The target is a phosphate transport regulator from Acidobacteriota. Its site is a helical surface where a nonpolar patch of methionine and leucines lies among glutamates, aspartate and arginines.

Target sequence: MFSVMPQDRSFFDHFEQLGKCLVVVSDQLAGSMNLWPGTNGHVAKMEQSRHEAHRVMRETLLRLDTAFITPFDREDILELTSRIYEAIAVIATAGRRMELYRLEEMHPSLRTHTTAIDTMASEISATLNRLRKKAKLSELRGNLDEIGRQEEAARQSRDKFLLELYSGQPDPISVMKKREVHDLMLEAIYLLDNLGRTIERILLKND

Starting sequence of the 80-residue minibinder: NAERDEREVRLLLRATRAADRAGRPDELDMAFRLYARASRHRDQSRDDGNPDAERRFGSILRRLKRLAFSIKRSAARARQ

Structure prediction before any mutation:
């Protein structure tokens, strides 16, 4: 006797696990800013979280191959999963680059950006945890608005950072290192904002 | 510029396929990250009112999806 395959709810487990990975990698990046220039395993923990996220996305792909009924469009599941992983990977790269360059002085915008990334990651994870129960967009509006607010603030601060970075007679190698780390953090912020918009679109399509 | 973005993504797709054929350990990472990037280019093309570019990125995304599933199946068989 064959039964009808139930809707596969494991995808919600995967989104929630990826959200946890995103929060861990973001918390560790912010934590590394507070112990500068010390080493303390923050970057190693970020790499562990990225590796776990890679395992989860691989499992998601395996489940997409075998599941007959999914909670929402398969293309949206793949897209959401890939975008969460990309954000995690970029945040981890920022941490590796900071450790590699041994930046001696922390520009205030770097701390501002890592705080923004950590806040946005927490908001994303909160929205991912609500997908299982089909939370409506109105219930998540505050989370999604906060994500957008953080991206807007970071975008508006970019010119100030550049002006300060090039002011005076800076060492060109130091400028290149600081610029690269800053650009990675700003990229992470843009990806997290895009991720918030992706969740919004999925919620609207399934309302 | 959609044409430049498309050339870059196609170059990276070729590099990802070459990594897969060579058995490099990070090929699924490469495919997923490229899928995410290509999907944003498709969205931007739609928002810019460029339906030809939107269709071409859509084609790239289908190829990336097939590649990711192919990489996943090879890894699953090796574990068996």
């Amino acid at each position: 006797m064959f039964s009808v395959m139930p809707q596969d709810r494991s995808f919600f487990d995967h989104f929630e696990q990826l959200g946890k990975c995103l929060v861990v990698v973001s918390d560790q990046l912010a934590g590394s800013m507070n112990l500068w220039p010390g080493t303390n395993g923050h970057v190693a923990k970020m790499e562990q979280s990225r590796h776990e996220a890679h395992r989860v996305m691989r499992e998601t792909l395996l489940r997409l191959d075998t599941a007959f009924i999914t909670p929402f469009d398969r293309e949206d599941i793949l897209e959401l999963t890939s975008r969460i992983y990309e954000a995690i990977a970029v945040i981890a790269t920022a941490g590796r680059r900071m450790e590699l360059y041994r930046l001696e002085e922390m520009h205030p915008s770097l701390r501002t950006h890592t705080t923004a990334i950590d806040t946005m990651a927490s908001e994303i994870s909160a929205t991912l945890n609500r997908l299982r129960k089909k939370a409506k967009l109105s219930e998540l509006r505050g989370n999604l608005d906060e994500i957008g607010r953080q991206e807007e603030a970071a975008r508006q601060s970019r010119d100030k950072f550049l002006l300060e970075l090039y002011s005076g007679q800076p060492d060109p190698i130091s400028v290149m290192k600081k610029r690269e780390v800053h650009d990675l953090m700003l990229e992470a912020i843009y990806l997290l904002d895009n991720l918030g918009r992706t969740i919004e679109r999925i919620l609207l399509k399934n309302d | 510029n959609a044409e430049r973005d498309e050339r870059e993504v196609r170059l990276l797709l070729r590099a990802t396929r070459a990594a897969d054929r060579a058995g490099r350990p990070d090929e699924l990472d490469m495919a997923f990250r490229l899928y995410a990037r290509a999907s944003r280019h498709r969205d931007q093309s739609r928002d810019d009112g460029n339906p030809d570019a939107e269709r071409r990125f859509g084609s790239i995304l289908r190829r990336l999806k097939r590649l990711a599933f192919s990489i996943k199946r090879s890894a699953a068989r090796a574990r068996q």

Nothing here is measured in a lab: every structure and outcome is a computed prediction. Each design is compared with the template, the best design so far, and all edits are in the binder.

Q: In what direction, if any, does K72A move predicted binding?

A: Sharply upward. On binder helix 3, Lys72 lies against target Leu61 and Leu62 and forms a salt bridge with target Asp65. Alanine gives up the bridge but keeps both leucines, while binder Leu28 gains target Met57 and Leu61. A compact nonpolar side chain may let the helices settle better. This becomes the template.

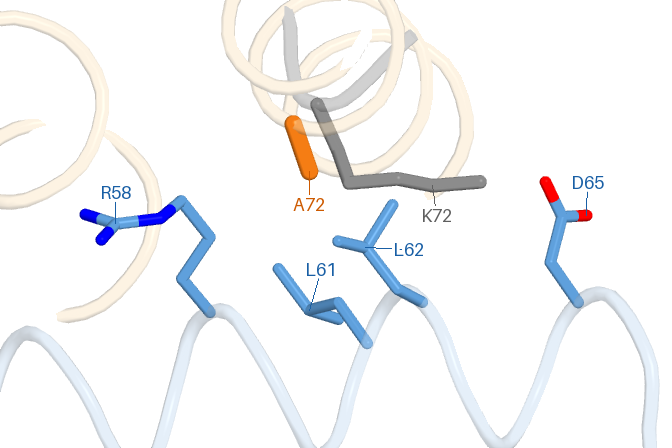
K72A beside target Leu61, Leu62 and Asp65, with the old side chain gray, the new one orange and target residues blue. Each close-up shows one of several predicted models, with close polar atoms joined by dashes; the discussion ignores those that don't recur across predictions.

Q: Should F32I/Y35M go into affinity maturation?

A: Optional; predicted binding seems unaffected. On helix 2, binder Ile32 keeps target Met57, Ser82 and Tyr85 but loses Leu61, Leu78 and Thr81. Binder Met35 lacks tyrosine's hydrogen bond to target Glu75. A new salt bridge from binder Asp29 to target Arg50 may compensate. The template stays.

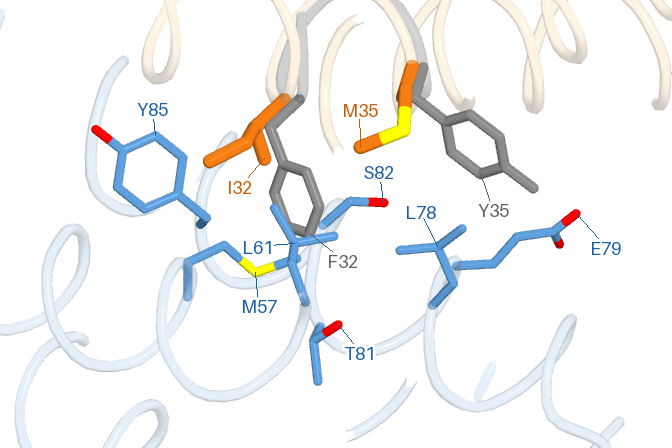
F32I/Y35M near target Met57, Leu78, Ser82 and Tyr85.

Q: F32V/A75Q: good idea or bad idea for binding?

A: Good idea; predicted affinity rises. Binder Val32 keeps only target Met57 and Ser82, while binder Gln75 hydrogen-bonds to target Arg58, which alanine hardly reaches. That bond may help, but the edits' effects cannot be separated. Both enter the template.

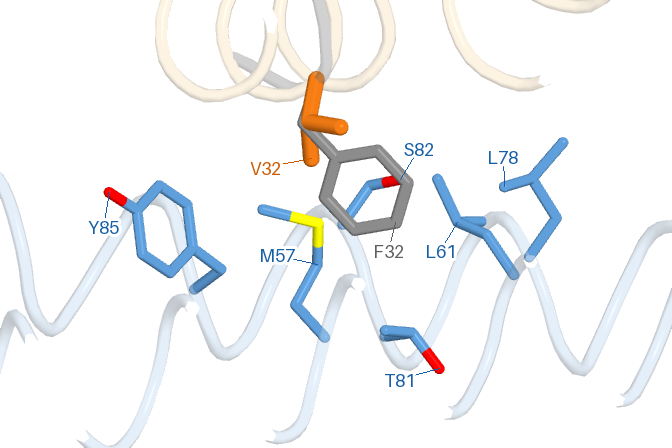
F32V near target Met57, Leu61 and Ser82.

Q: Does D29Q/A36H reduce affinity for the target?

A: Yes, predicted affinity falls steeply. Neutral Gln29 in the binder keeps target Tyr85 but loses the salt bridge to target Arg50. Binder Ala36 nestles against target Ser82, Arg83 and Glu86; histidine hydrogen-bonds to that serine but trades target Glu86 for Glu79. Binder Arg33 and Ser39 also lose contacts, suggesting that the ring crowds the helix. Neither edit is kept.

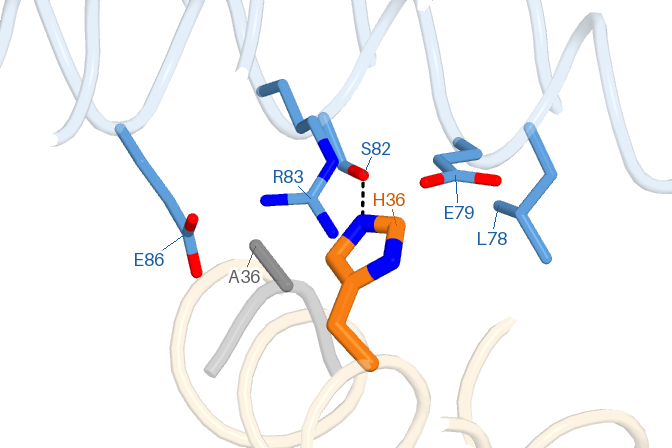
A36H among target Glu79, Ser82, Arg83 and Glu86.

Q: Does L28V/S39V leave binding better or worse than the template's?

A: Much worse, by prediction. Binder Leu28 spans target His54, Met57 and Arg58, whereas the shorter valine reaches only the arginine. Binder Val39 touches target Glu79 but has no hydroxyl to keep serine's hydrogen bond to target Arg83. Either loss could matter, and both edits are dropped.

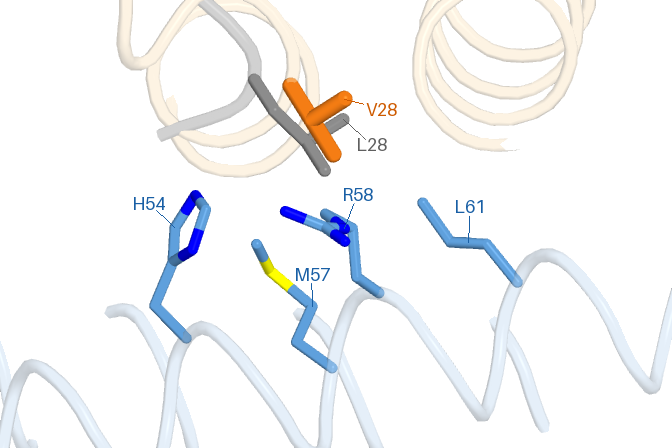
L28V near target His54, Met57 and Arg58.

Q: Which way, if any, does L11R move binding?

A: Predicted binding stays put. This position on binder helix 1 makes no lasting contact with the target as either leucine or arginine. The template is unchanged.

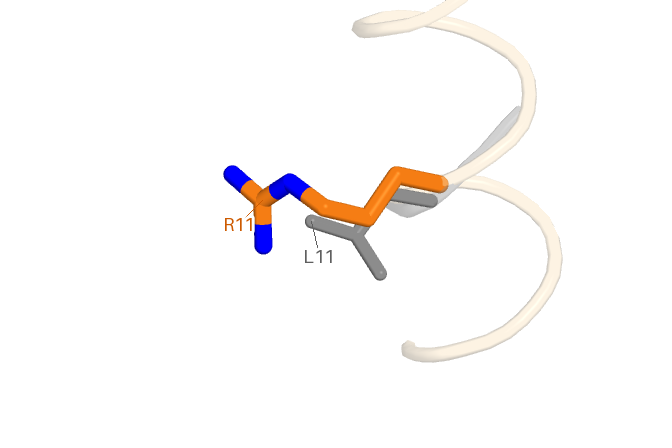
L11R, with no target residue near enough to draw.

Q: Does E27A/R63Q belong in affinity maturation?

A: Yes; it is predicted to boost binding. The edits remove charges from binder helices 2 and 3, but neither position steadily engages the target before or after, so the contacts do not explain the gain. Both join the template.

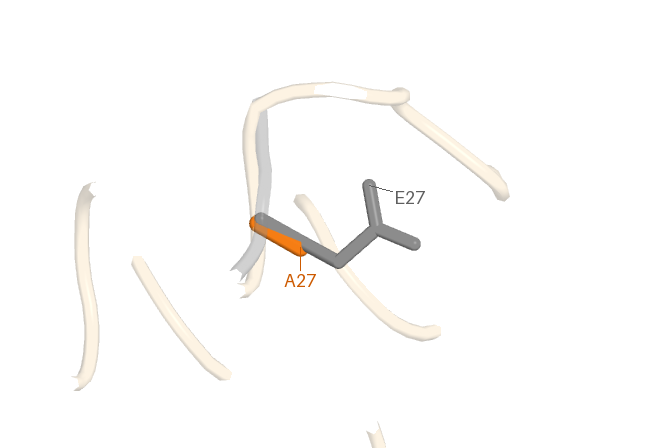
E27A, with no target residue within drawing range.

Q: Is R37K/A68M a good or bad idea for binding?

A: Neither, really; modelled binding holds steady. Binder Lys37, like the arginine, only grazes target Glu86. Binder Ala68 brushes target Leu61, and the longer methionine reaches target Leu78 without evident benefit. Neither is adopted.

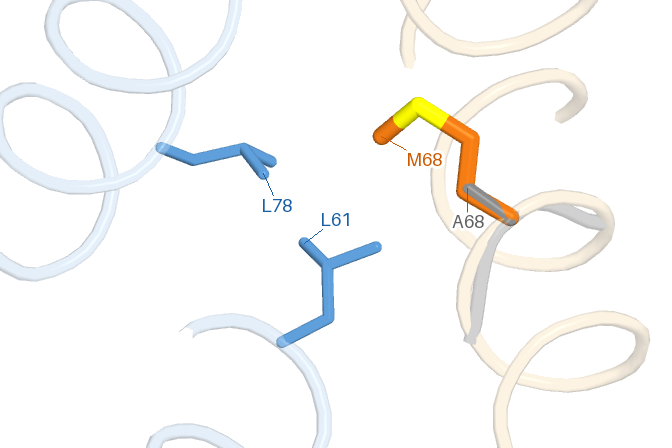
A68M beside target Leu61 and Leu78.

Q: Does V32M/K65S weaken affinity?

A: No, computed affinity seems steady. Binder Met32 adds nonpolar contact with target Leu61 and Leu78, while binder Ser65 loses lysine's salt bridge to target Glu75. Binder Arg42 picks up that glutamate, perhaps cushioning the loss. The template stands.

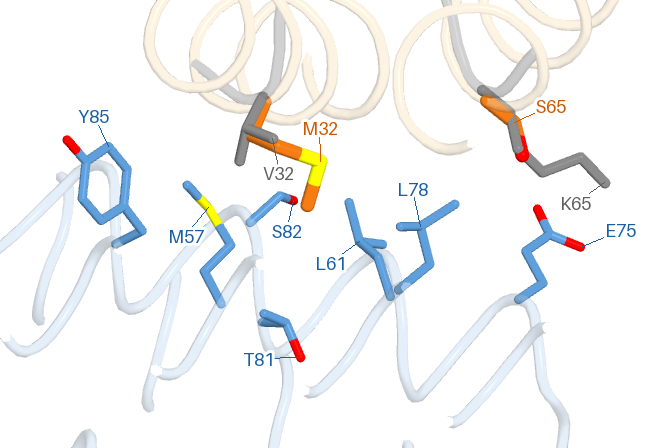
V32M/K65S near target Met57, Leu61, Glu75 and Leu78.

Q: Is binding better or worse with Y35N/A68M than with the template?

A: Worse, as modelled. Binder Tyr35 hydrogen-bonds to target Glu75 and rests on target Leu78; the shorter asparagine loses both and bonds to target Ser82 instead. Binder Met68 again meets target Leu78. Since it is tolerated alongside R37K, lost packing at position 35 is the likelier cause, though untested alone. Both edits are left out.

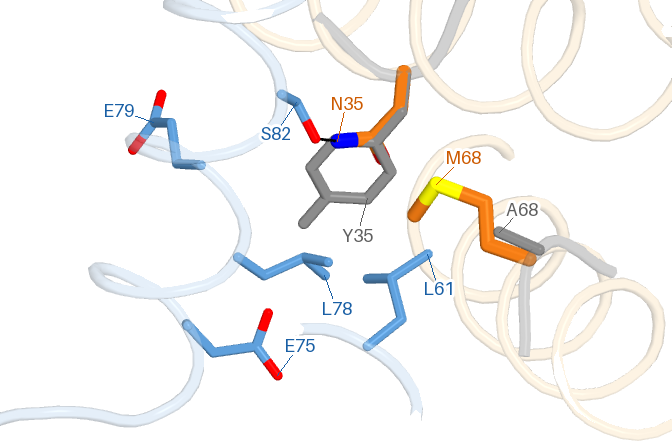
Y35N/A68M near target Glu75, Leu78 and Ser82.

Q: In what direction, if any, does A68M/F69M shift binding?

A: No real shift is predicted. Binder Met69 covers target Leu61 and Leu64 as phenylalanine does, suggesting that a ring is not essential here. Binder Met68 adds target Leu78, while binder Ala76 loses target Leu62. The template stays.

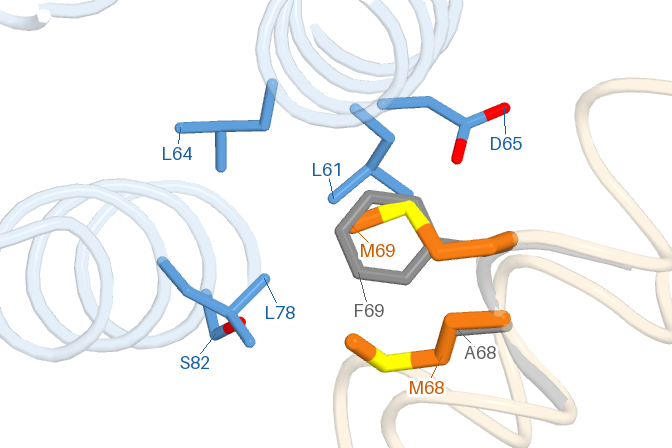
A68M/F69M against target Leu61, Leu64 and Leu78.

Q: Should affinity maturation include A76T/R79K?

A: Optional; computed binding seems unaffected. Binder Thr76 exchanges alanine's contact with target Leu62 for a hydrogen bond to target Arg58. Binder Lys79 still holds a positive charge near that arginine. Neither is carried forward.

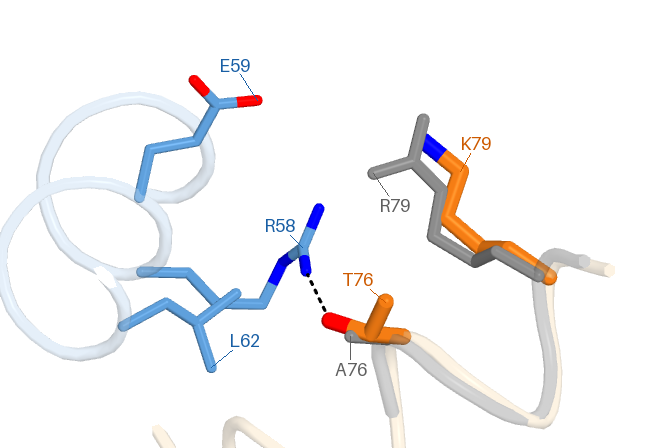
A76T/R79K near target Arg58, Glu59 and Leu62.

Q: How about V32I/R79H: good idea or bad?

A: Neither; expected binding holds level. Binder Ile32 adds target Leu61 and Tyr85, and binder His79 eases the like-charge pairing with target Arg58, scarcely touching it. Both look chemically helpful, so the contacts leave the flat result unexplained. The template is retained.

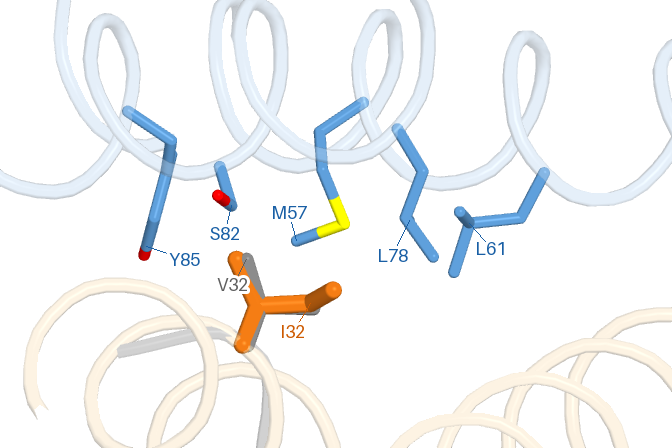
V32I among target Met57, Leu61, Ser82 and Tyr85.

Q: Does R33F/A36L lower affinity?

A: Yes, predicted affinity decreases. Binder Phe33 keeps target Tyr85 and swaps target Ala89 for Glu86. Binder Leu36 retains alanine's partners, but binder Ser39 loses its hydrogen bond to target Arg83, and binder Arg40 its salt bridge to target Glu86. Bulk at position 36 may again disturb its neighbors, although R33F could contribute. Both are dropped.

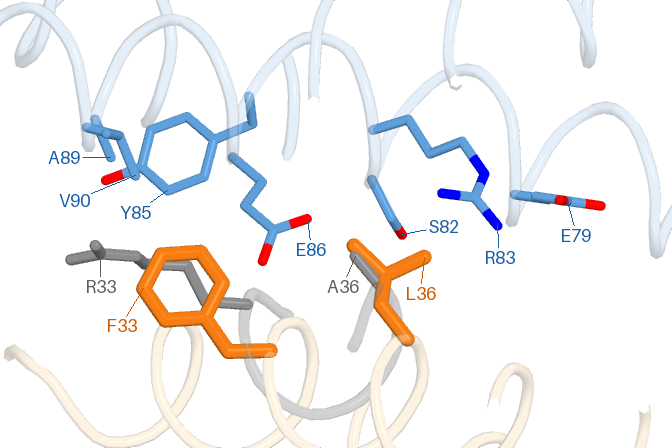
R33F/A36L near target Arg83, Tyr85, Glu86 and Ala89.

Q: Does V32M/A36S bind better or worse than the template?

A: Neither; predicted binding looks about equal. Binder Met32 again adds target Leu61 and Leu78. Binder Ser36 keeps alanine's contacts and hydrogen-bonds to target Glu86, consistent with a spot that accepts small side chains. The template stands.

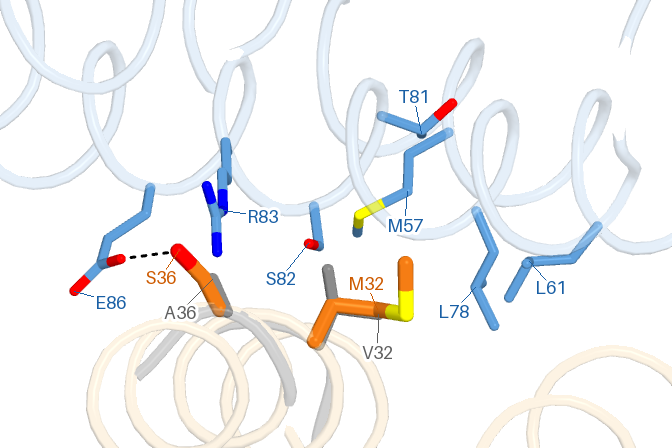
V32M/A36S near target Met57, Leu78, Ser82 and Glu86.

Q: Where, if anywhere, does A72V move binding?

A: Modelled binding stays about where it is. Valine touches target Leu61 and Leu62 just as alanine does, so either compact nonpolar residue seems to suit them. The template keeps alanine.

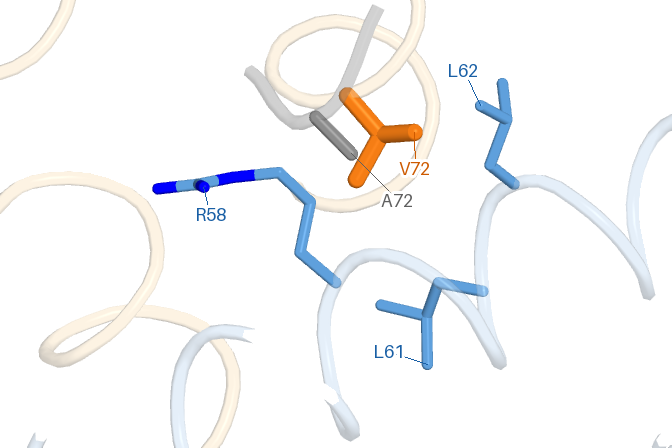
A72V beside target Arg58, Leu61 and Leu62.

Q: Should D43Q/K65Y go into affinity maturation?

A: No; it is predicted to undermine binding. Binder Gln43 loses aspartate's salt bridge to target Arg83. Binder Tyr65 stays against target Leu78 but loses lysine's bridge to target Glu75. Binder Tyr35 and Arg42 also let go of target Glu75 and Glu79, respectively. This wider loss of polar pairing may explain the drop, since the design containing K65S tolerates losing the lysine. Neither edit is kept.

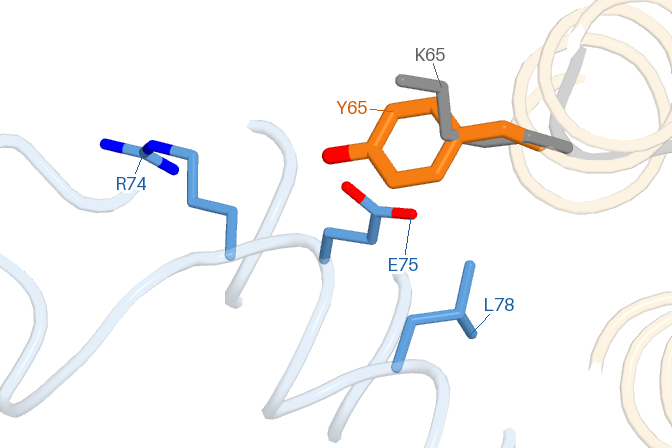
K65Y near target Arg74, Glu75 and Leu78.

The best design overall carries E27A/F32V/R63Q/K72A/A75Q. It is predicted to bind far better than the start, and its interface is modelled with confidence.

Final sequence: NAERDEREVRLLLRATRAADRAGRPDALDMAVRLYARASRHRDQSRDDGNPDAERRFGSILRQLKRLAFSIARSQARARQ

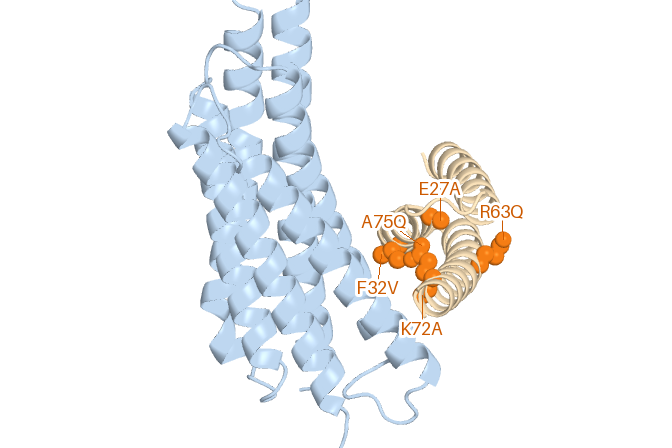
The final complex, with the target pale blue, the binder pale orange and side chains that differ from the start as orange spheres.

The predictions favor a binder whose helices 2 and 3 cover the target's nonpolar patch and pair with the surrounding charges. The clearest preference is for alanine or valine over lysine at binder position 72, against target Leu61 and Leu62. Binder Leu28, Val32, Tyr35 and Phe69 supply further packing, with several hydrophobic residues tolerated at 32 and methionine at 35 or 69. Binder position 36 appears to need something small, such as alanine or serine.

Around this core, the favored design pairs binder Ser39 and Asp43 with target Arg83, binder Arg40 with target Glu86, binder Arg42 with target Glu79, binder Lys65 with target Glu75, and binder Gln75 with target Arg58. Although the evidence comes from paired edits, the predictions argue against bulk at binder position 36, much shorter side chains at 35, trimming Leu28, and removing several polar pairings together. Extra hydrophobic contact does not reliably improve predicted binding.